# Reshaping a helical minibinder against a marine sediment acetyltransferase

The binder covered a surface of strands and adjoining loops on an acetyltransferase from a marine sediment metagenome, where aromatic and aliphatic side chains lay among polar ones. The 63-residue starting design met it mainly through helices 1 and 3.

Target sequence: MRFKKWKRPKFKKVTGDLYKTKYNWFVTCPENLELGKNTDIGIFTYINARYGVKIGENVQIGSHCSIFSHNTINDIANKVEINRDAKIGSHSILLPGIIIDTRELIKAFSVVYVKDGKRTIKSGSVVY

Starting binder: GNNLGADFDRLMNDYHAAIADQDGDRGRRLVERFMREFPDEEVPEELRQMLRSMLRMAERFRQ

Here is the predicted structure of the unmutated complex.
């Protein structure tokens, strides 16, 4: 084989159900987190996988993203799916029940949520 | 009782709602309240680094 095989990162307990990786991203309930091969998740991203999060192959997630399978403000709980080859820009927020399509690009500083049964995207215009 | 993990998850929800509204003051107050409730000795360094980064981001939205 020419290429190194990707391995699921090890999760180190931080406190309670909260874990971190050596890449300094965080996940609650990692037992409910599915990671496809060659996933790349940026520093300080937080994943609440209590009700399931599935991340497909070759997905890239930027830094400081948040992915919530449970919204503790309104108590909505639902699986989040990010399909293969999708790219999620830094500082983006995915709320419960969101499906990101194959190869979809979510701009940095986006909030993706379900409103009236439809996926809705609110993107910021912050320039670096 | 309150625990760090559950309160951190709640902070992340509330903070991101504030940032989505571009309300940096609300975001800052949420992080500062969390830091008062959980002194540095109780919070892993990696999480403290994240909290400081969140404070810097909130300042970018203050008008």

All structures and effects here were computed, and none was confirmed by experiment. Mutations always refer to the binder.

## Helix 1 and the surface around target Y46

Candidate 1 modeled R10E, M12Y and L47M, which appeared to impair binding. M12 had rested on target Y46 and F68, and L47 on target F26, while R10 grazed target T72. Tyrosine may have crowded position 12, but no reliable pose emerged to check this.

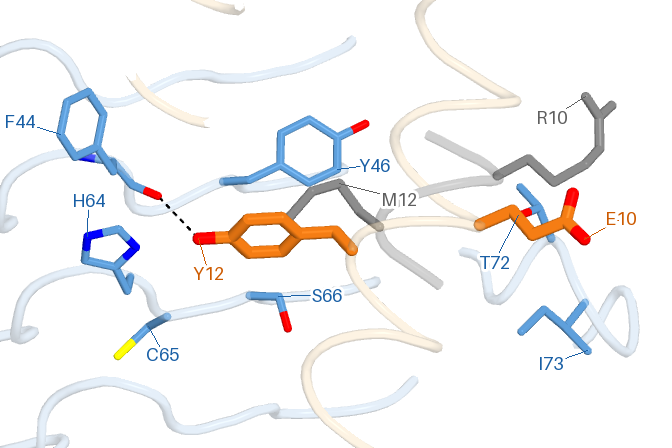
M12Y and R10E near target Y46 and T72, with old side chains gray, new ones orange and target residues blue. In every panel, a dashed line is a polar contact in that particular model; the description keeps to bonds found in a majority of the models.

Candidate 2, with D9F, S53R and M57T, performed worse in prediction than the starting design. D9 had hydrogen-bonded to target Y46 and N48, which phenylalanine cannot do. S53 had bonded to target H64, and M57 had touched target H91 and F109. The new placement was too uncertain to assign blame.

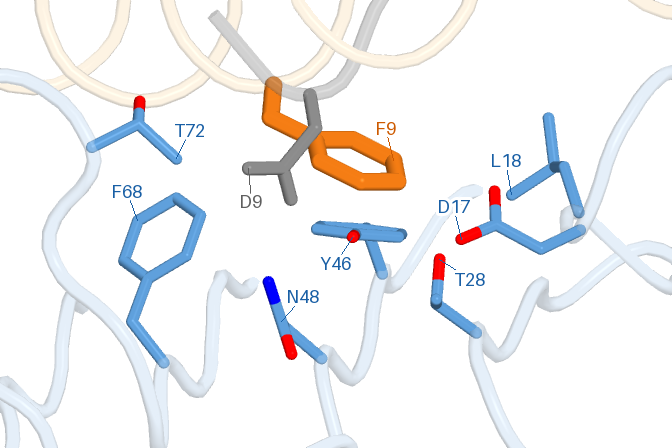
D9F beside target Y46 and N48.

Candidate 3, D14H with A17F, won on predicted affinity and became the best design so far. Both original residues had only brushed target I73. H14 now packed against it, and F17 reached target L95 and V111, so the larger side chains plausibly covered exposed hydrophobic surface.

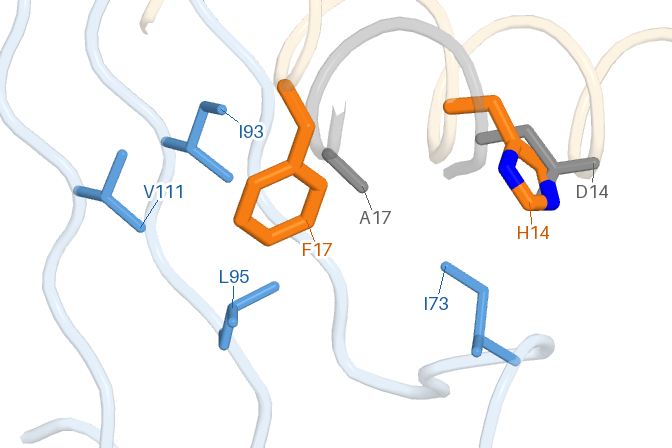
A17F and D14H with target I73, L95 and V111.

Candidate 4 carried D9E, L47H and R60H and was predicted to be far looser than the best design so far. The mutations put at risk D9's hydrogen bonds, L47's packing on target L18 and R60's bond to target Y128. Without a dependable pose, the cause stayed open.

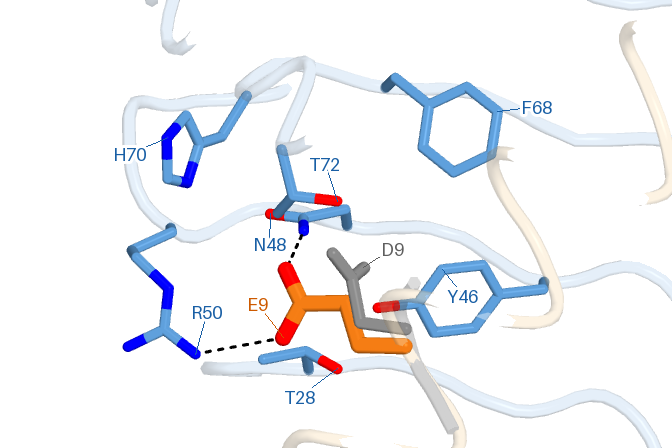
D9E near target Y46, N48 and R50.

Once A6R and D9E were introduced in candidate 5, binding was expected to increase, and both were kept. E9 gave up the bond to target Y46 but retained target N48, touched target T28 and formed a salt bridge with target R50. That longer reach may have helped. R6, replacing an uninvolved alanine, also touched R50 despite their like charges.

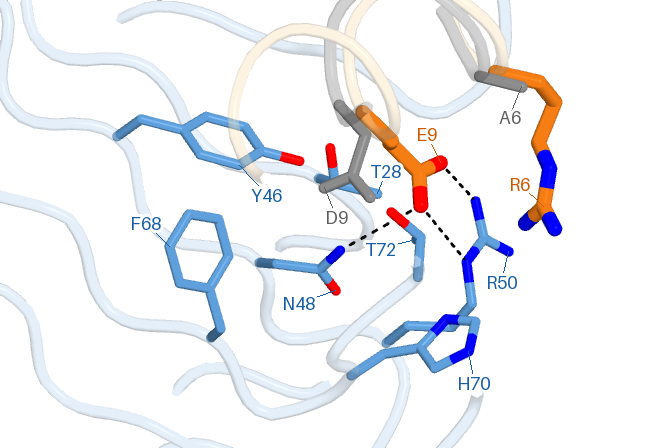
D9E and A6R around target T28, N48 and R50.

## The edges of the interface

With G5N and P44N in candidate 6, predicted association seemed to hold, and neither was kept. N5 bonded to target T15, which glycine had hardly reached, and N44 exchanged proline's packing on target V14 for a backbone hydrogen bond. Binder L4 lost T15, so gains and losses may have canceled.

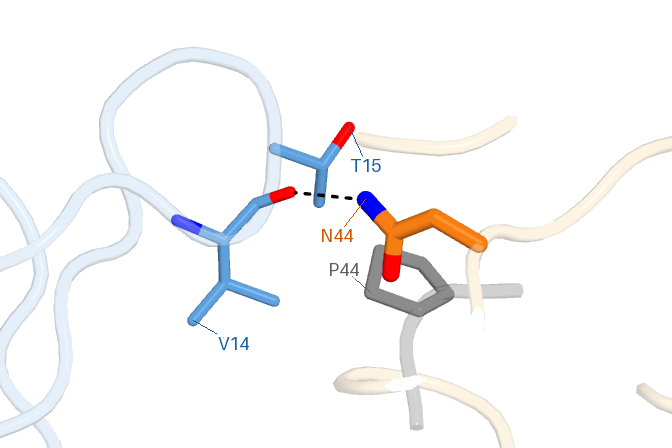
P44N beside target V14 and T15.

Modeling H14R, Q22G and F61V in candidate 7 suggested weaker binding. R14 touched target I73 as histidine had, and Q22 had little contact to lose. V61, however, lost phenylalanine's packing on target F109, making the smaller side chain a plausible culprit.

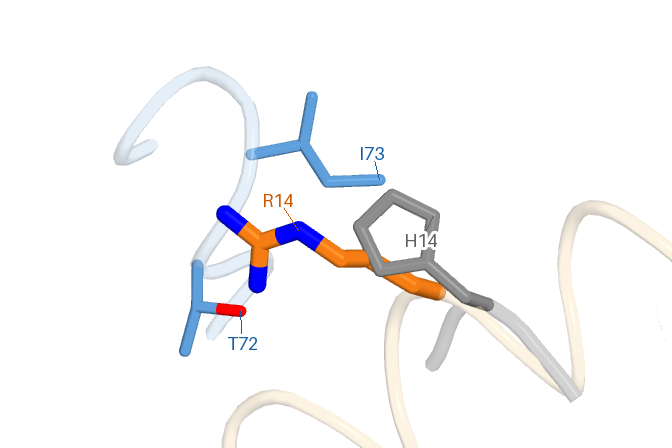
H14R near target T72 and I73.

Candidate 8, R6E with E46A, was computed to be on par with the best design so far and was set aside. E6 no longer approached target R50. A46 still touched target K20 but lost target F26 and the salt bridge to target K12. Either these contacts mattered little, or relieving the repulsion offset their loss.

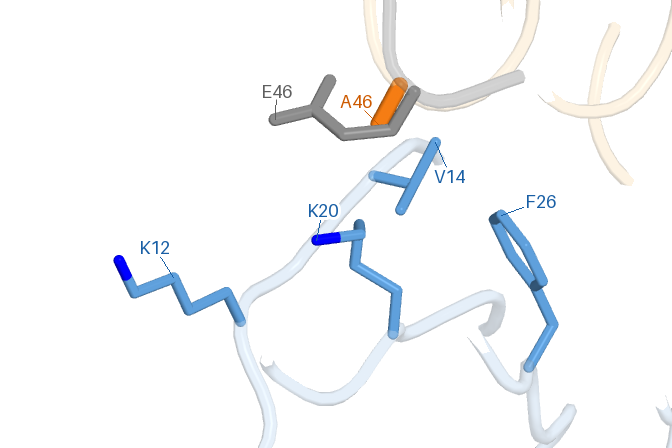
E46A with target K12, K20 and F26.

## Aromatic contacts along both helices

Candidate 9, with F8A, E9R and M50S, lost heavily on predicted affinity. It shrank F8, which had packed on target L18 and Y46, and M50, which had covered target F26 and F44. It also turned the salt bridge partner of target R50 positive. Each could have hurt, but no trustworthy pose resulted.

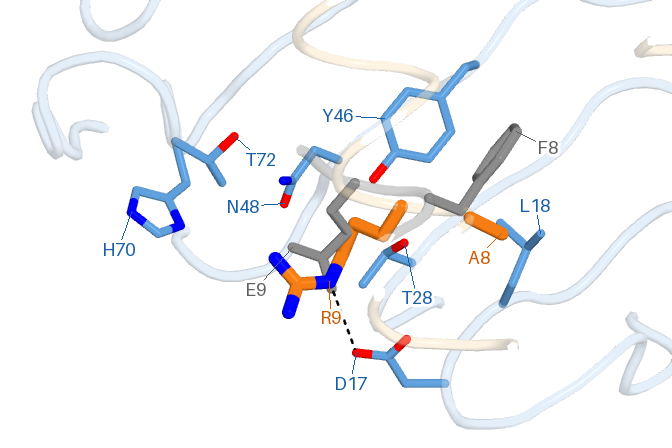
E9R and F8A near target L18, Y46 and N48.

Candidate 10 combined L4A, F8Y and E9N and came out much looser in prediction. L4 had touched target T15, F8 had occupied a hydrophobic spot, and neutral asparagine could not replace E9's salt bridge. The binder again lacked a credible placement, so these remained suspicions.

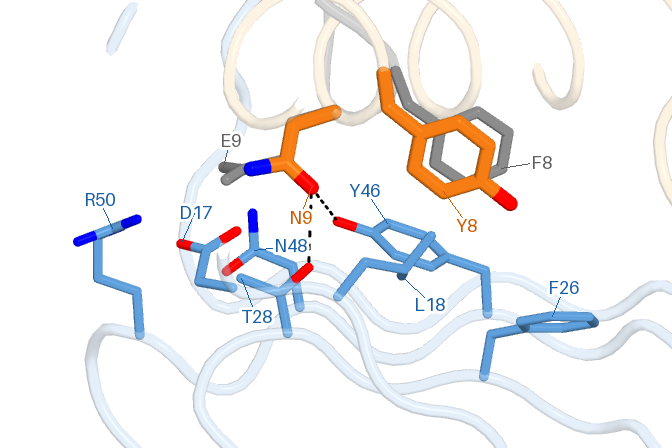
E9N and F8Y near target L18, Y46 and R50.

With R6D, F17Y and F61Y in candidate 11, binding was expected to decrease. Y17 kept target I73 and L95 and bonded to target N71, but binder N13 lost its own bond to N71. Y61 slipped mostly off target F109, and D6 left target R50. The added hydroxyls may have disturbed more than they supplied.

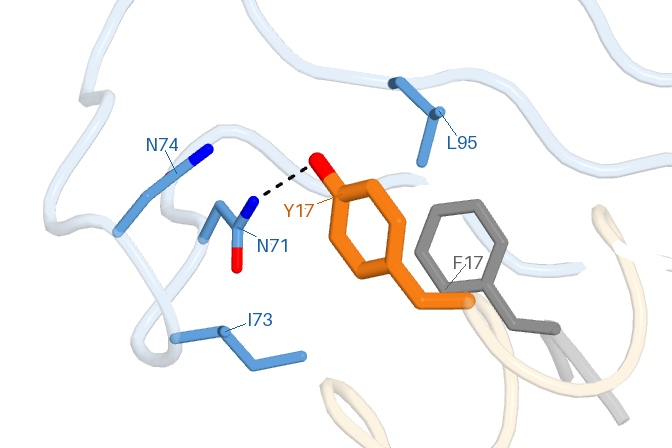
F17Y among target N71, I73 and L95.

With F8Y and F61W in candidate 12, modeled association seemed to deteriorate. Y8 still packed on target L18 and Y46, and W61 on target F109, as the phenylalanines had. The contacts did not explain the decline.

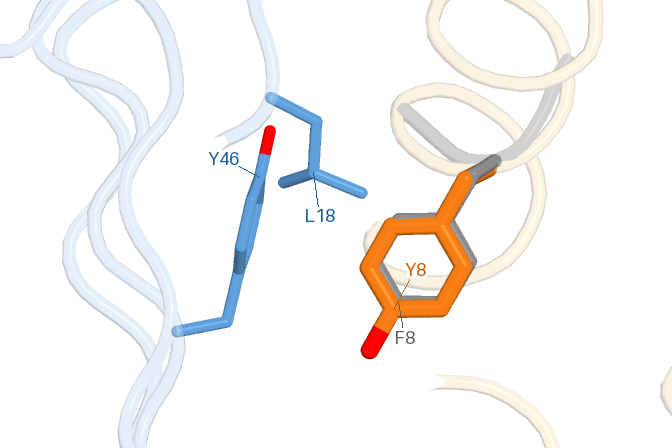
F8Y against target L18 and Y46.

## The central face and its neighboring loop

Candidate 13 modeled E9L, N13I and H14M, which appeared to leave binding unchanged, so none was retained. L9 traded polar bonds for packing on target Y46, F68 and T72. I13 lost asparagine's bonds to target N71 and T72 but reached target I93, while M14 loosened its contact with target I73. New packing perhaps balanced the losses.

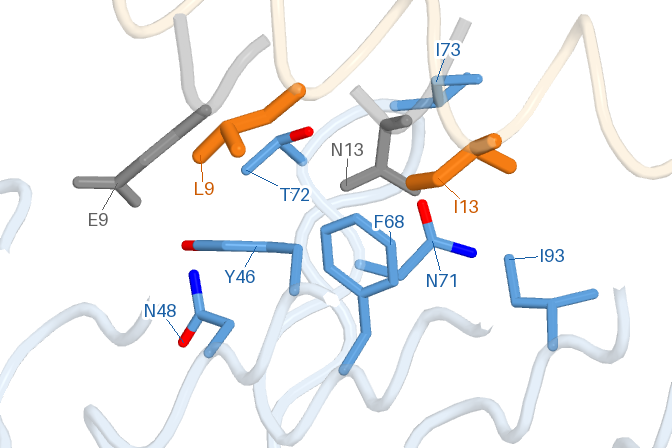
N13I and E9L with target Y46, F68, I73 and I93.

Candidate 14, with H14R, Q49E and M50F, outperformed the best design so far in prediction and replaced it. F50 kept methionine's contacts with target F26 and F44 and added target Y46. R14 stayed on target I73 and E49 drew back from target F44, so a ring fitting among three aromatics was the likeliest explanation.

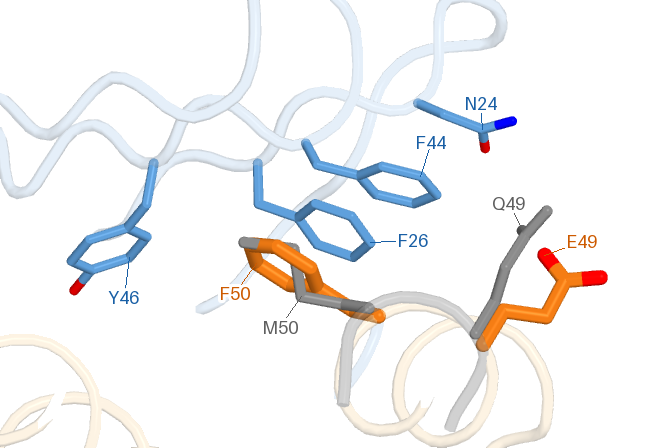
M50F and Q49E beside target F26, F44 and Y46.

Candidate 15, N13I with M57T, won on predicted affinity by a wide margin and was carried forward. I13 again exchanged hydrogen bonds for packing on target F68, N71, I73 and I93. T57 kept target H91 but released target H64. Unlike in candidate 13, E9 remained, and it now bonded to target Y46. Isoleucine probably suited this greasy pocket, though both mutations had appeared in candidates that brought no gain, so context seemed important.

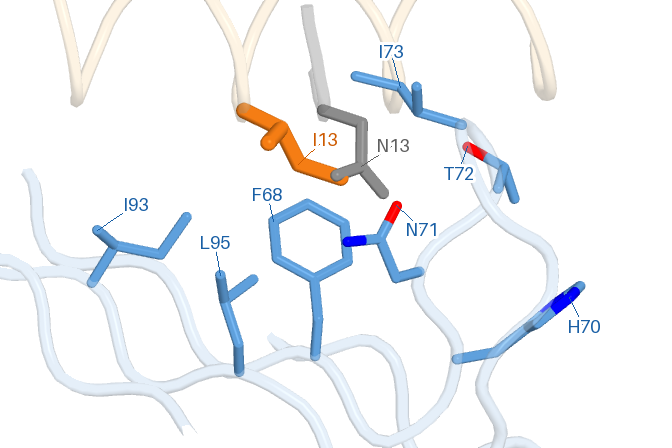
N13I among target F68, N71, I73 and I93.

Candidate 16 brought G1S, G5V and M12L, was predicted to be tighter, and became the best design so far. V5 reached target L18 where glycine had made no lasting contact. L12 touched target Y46 as well as F68, whereas methionine by then touched only F68. S1 stayed clear of the target, so added hydrophobic packing was the likely benefit.

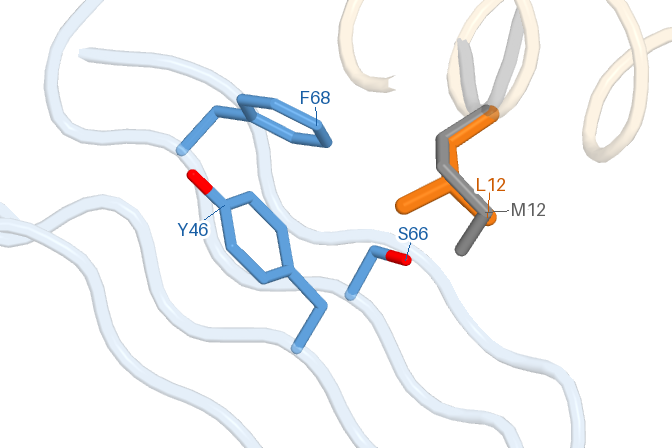
M12L against target Y46 and F68.

## Binder loops and helix ends

With D40A and E46P in candidate 17, binding was expected to stay level, and neither was adopted. Position 40 remained off the interface. P46 touched target V14, K20 and F26 just as glutamate had, again suggesting that this position did not need a charge.

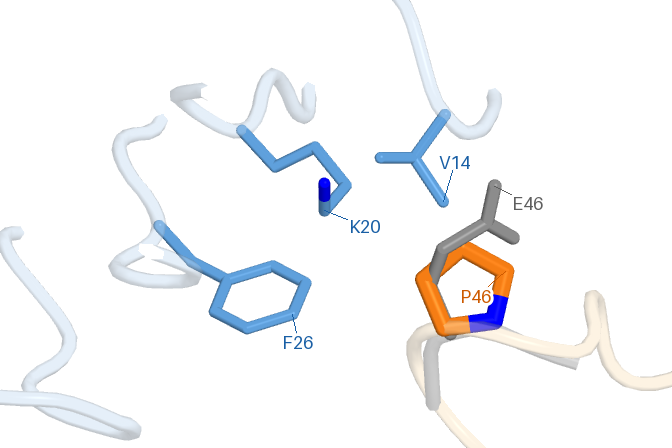
E46P with target V14, K20 and F26.

With I19L, Q22G and R62A in candidate 18, predicted association seemed to hold, leaving the best design so far in place. L19 matched isoleucine's packing on target F109, G22 gave up only a glancing touch on target S125, and position 62 made no stable contact either way.

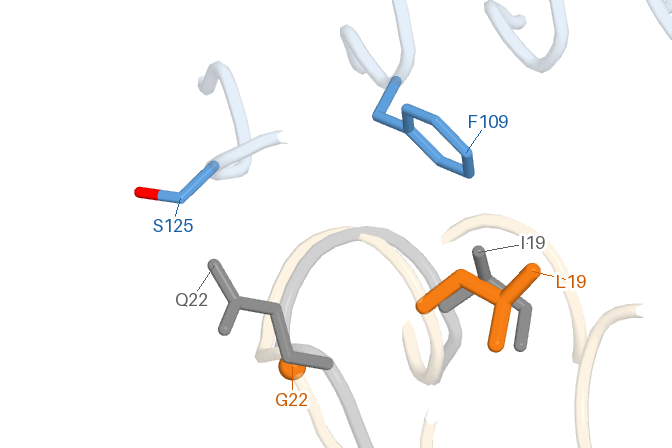
I19L and Q22G near target F109 and S125.

## What the predictions favored on this surface

Candidate 16 was the best overall, with a confidently modeled interface and far stronger predicted binding than the start. It carried G1S, G5V, A6R, D9E, M12L, N13I, D14R, A17F, Q49E, M50F and M57T.

Final binder: SNNLVRDFERLLIRYHFAIADQDGDRGRRLVERFMREFPDEEVPEELREFLRSMLRTAERFRQ

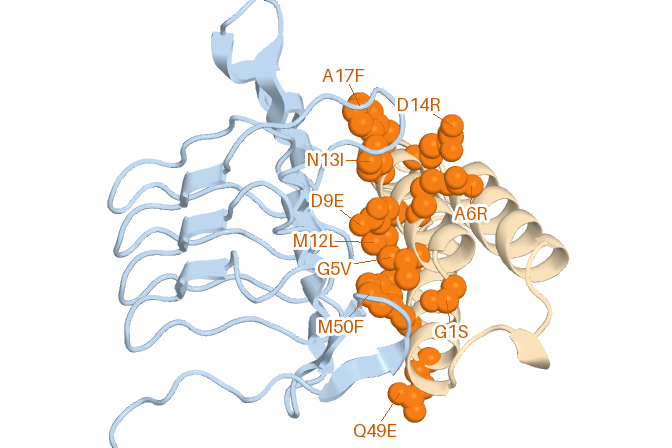
The final complex, with the target pale blue, the binder pale orange and side chains that differ from the start as orange spheres.

The predictions favored hydrophobic coverage by helix 1: V5 on target L18, L12 on target Y46 and F68, I13 among target F68, I73 and I93, and F17 on target L95 and V111. On helix 3, they favored F50 across target F26, F44 and Y46, and F61 on target F109. Polar anchors accompanied this packing, with E9 bonding to target Y46 and N48, H16 to target S66, and D21 pairing with target K122.

Binder positions 6, 22, 40, 46 and 62 looked tolerant. The predictions argued against replacing F8, L47 or F61, and against tyrosine at 12 or 17, arginine at 9 and serine at 50, although each was tried only alongside other mutations. Extra hydrogen bonds at the rim brought no evident gain, while well-fitted nonpolar side chains repeatedly accompanied stronger predicted binding.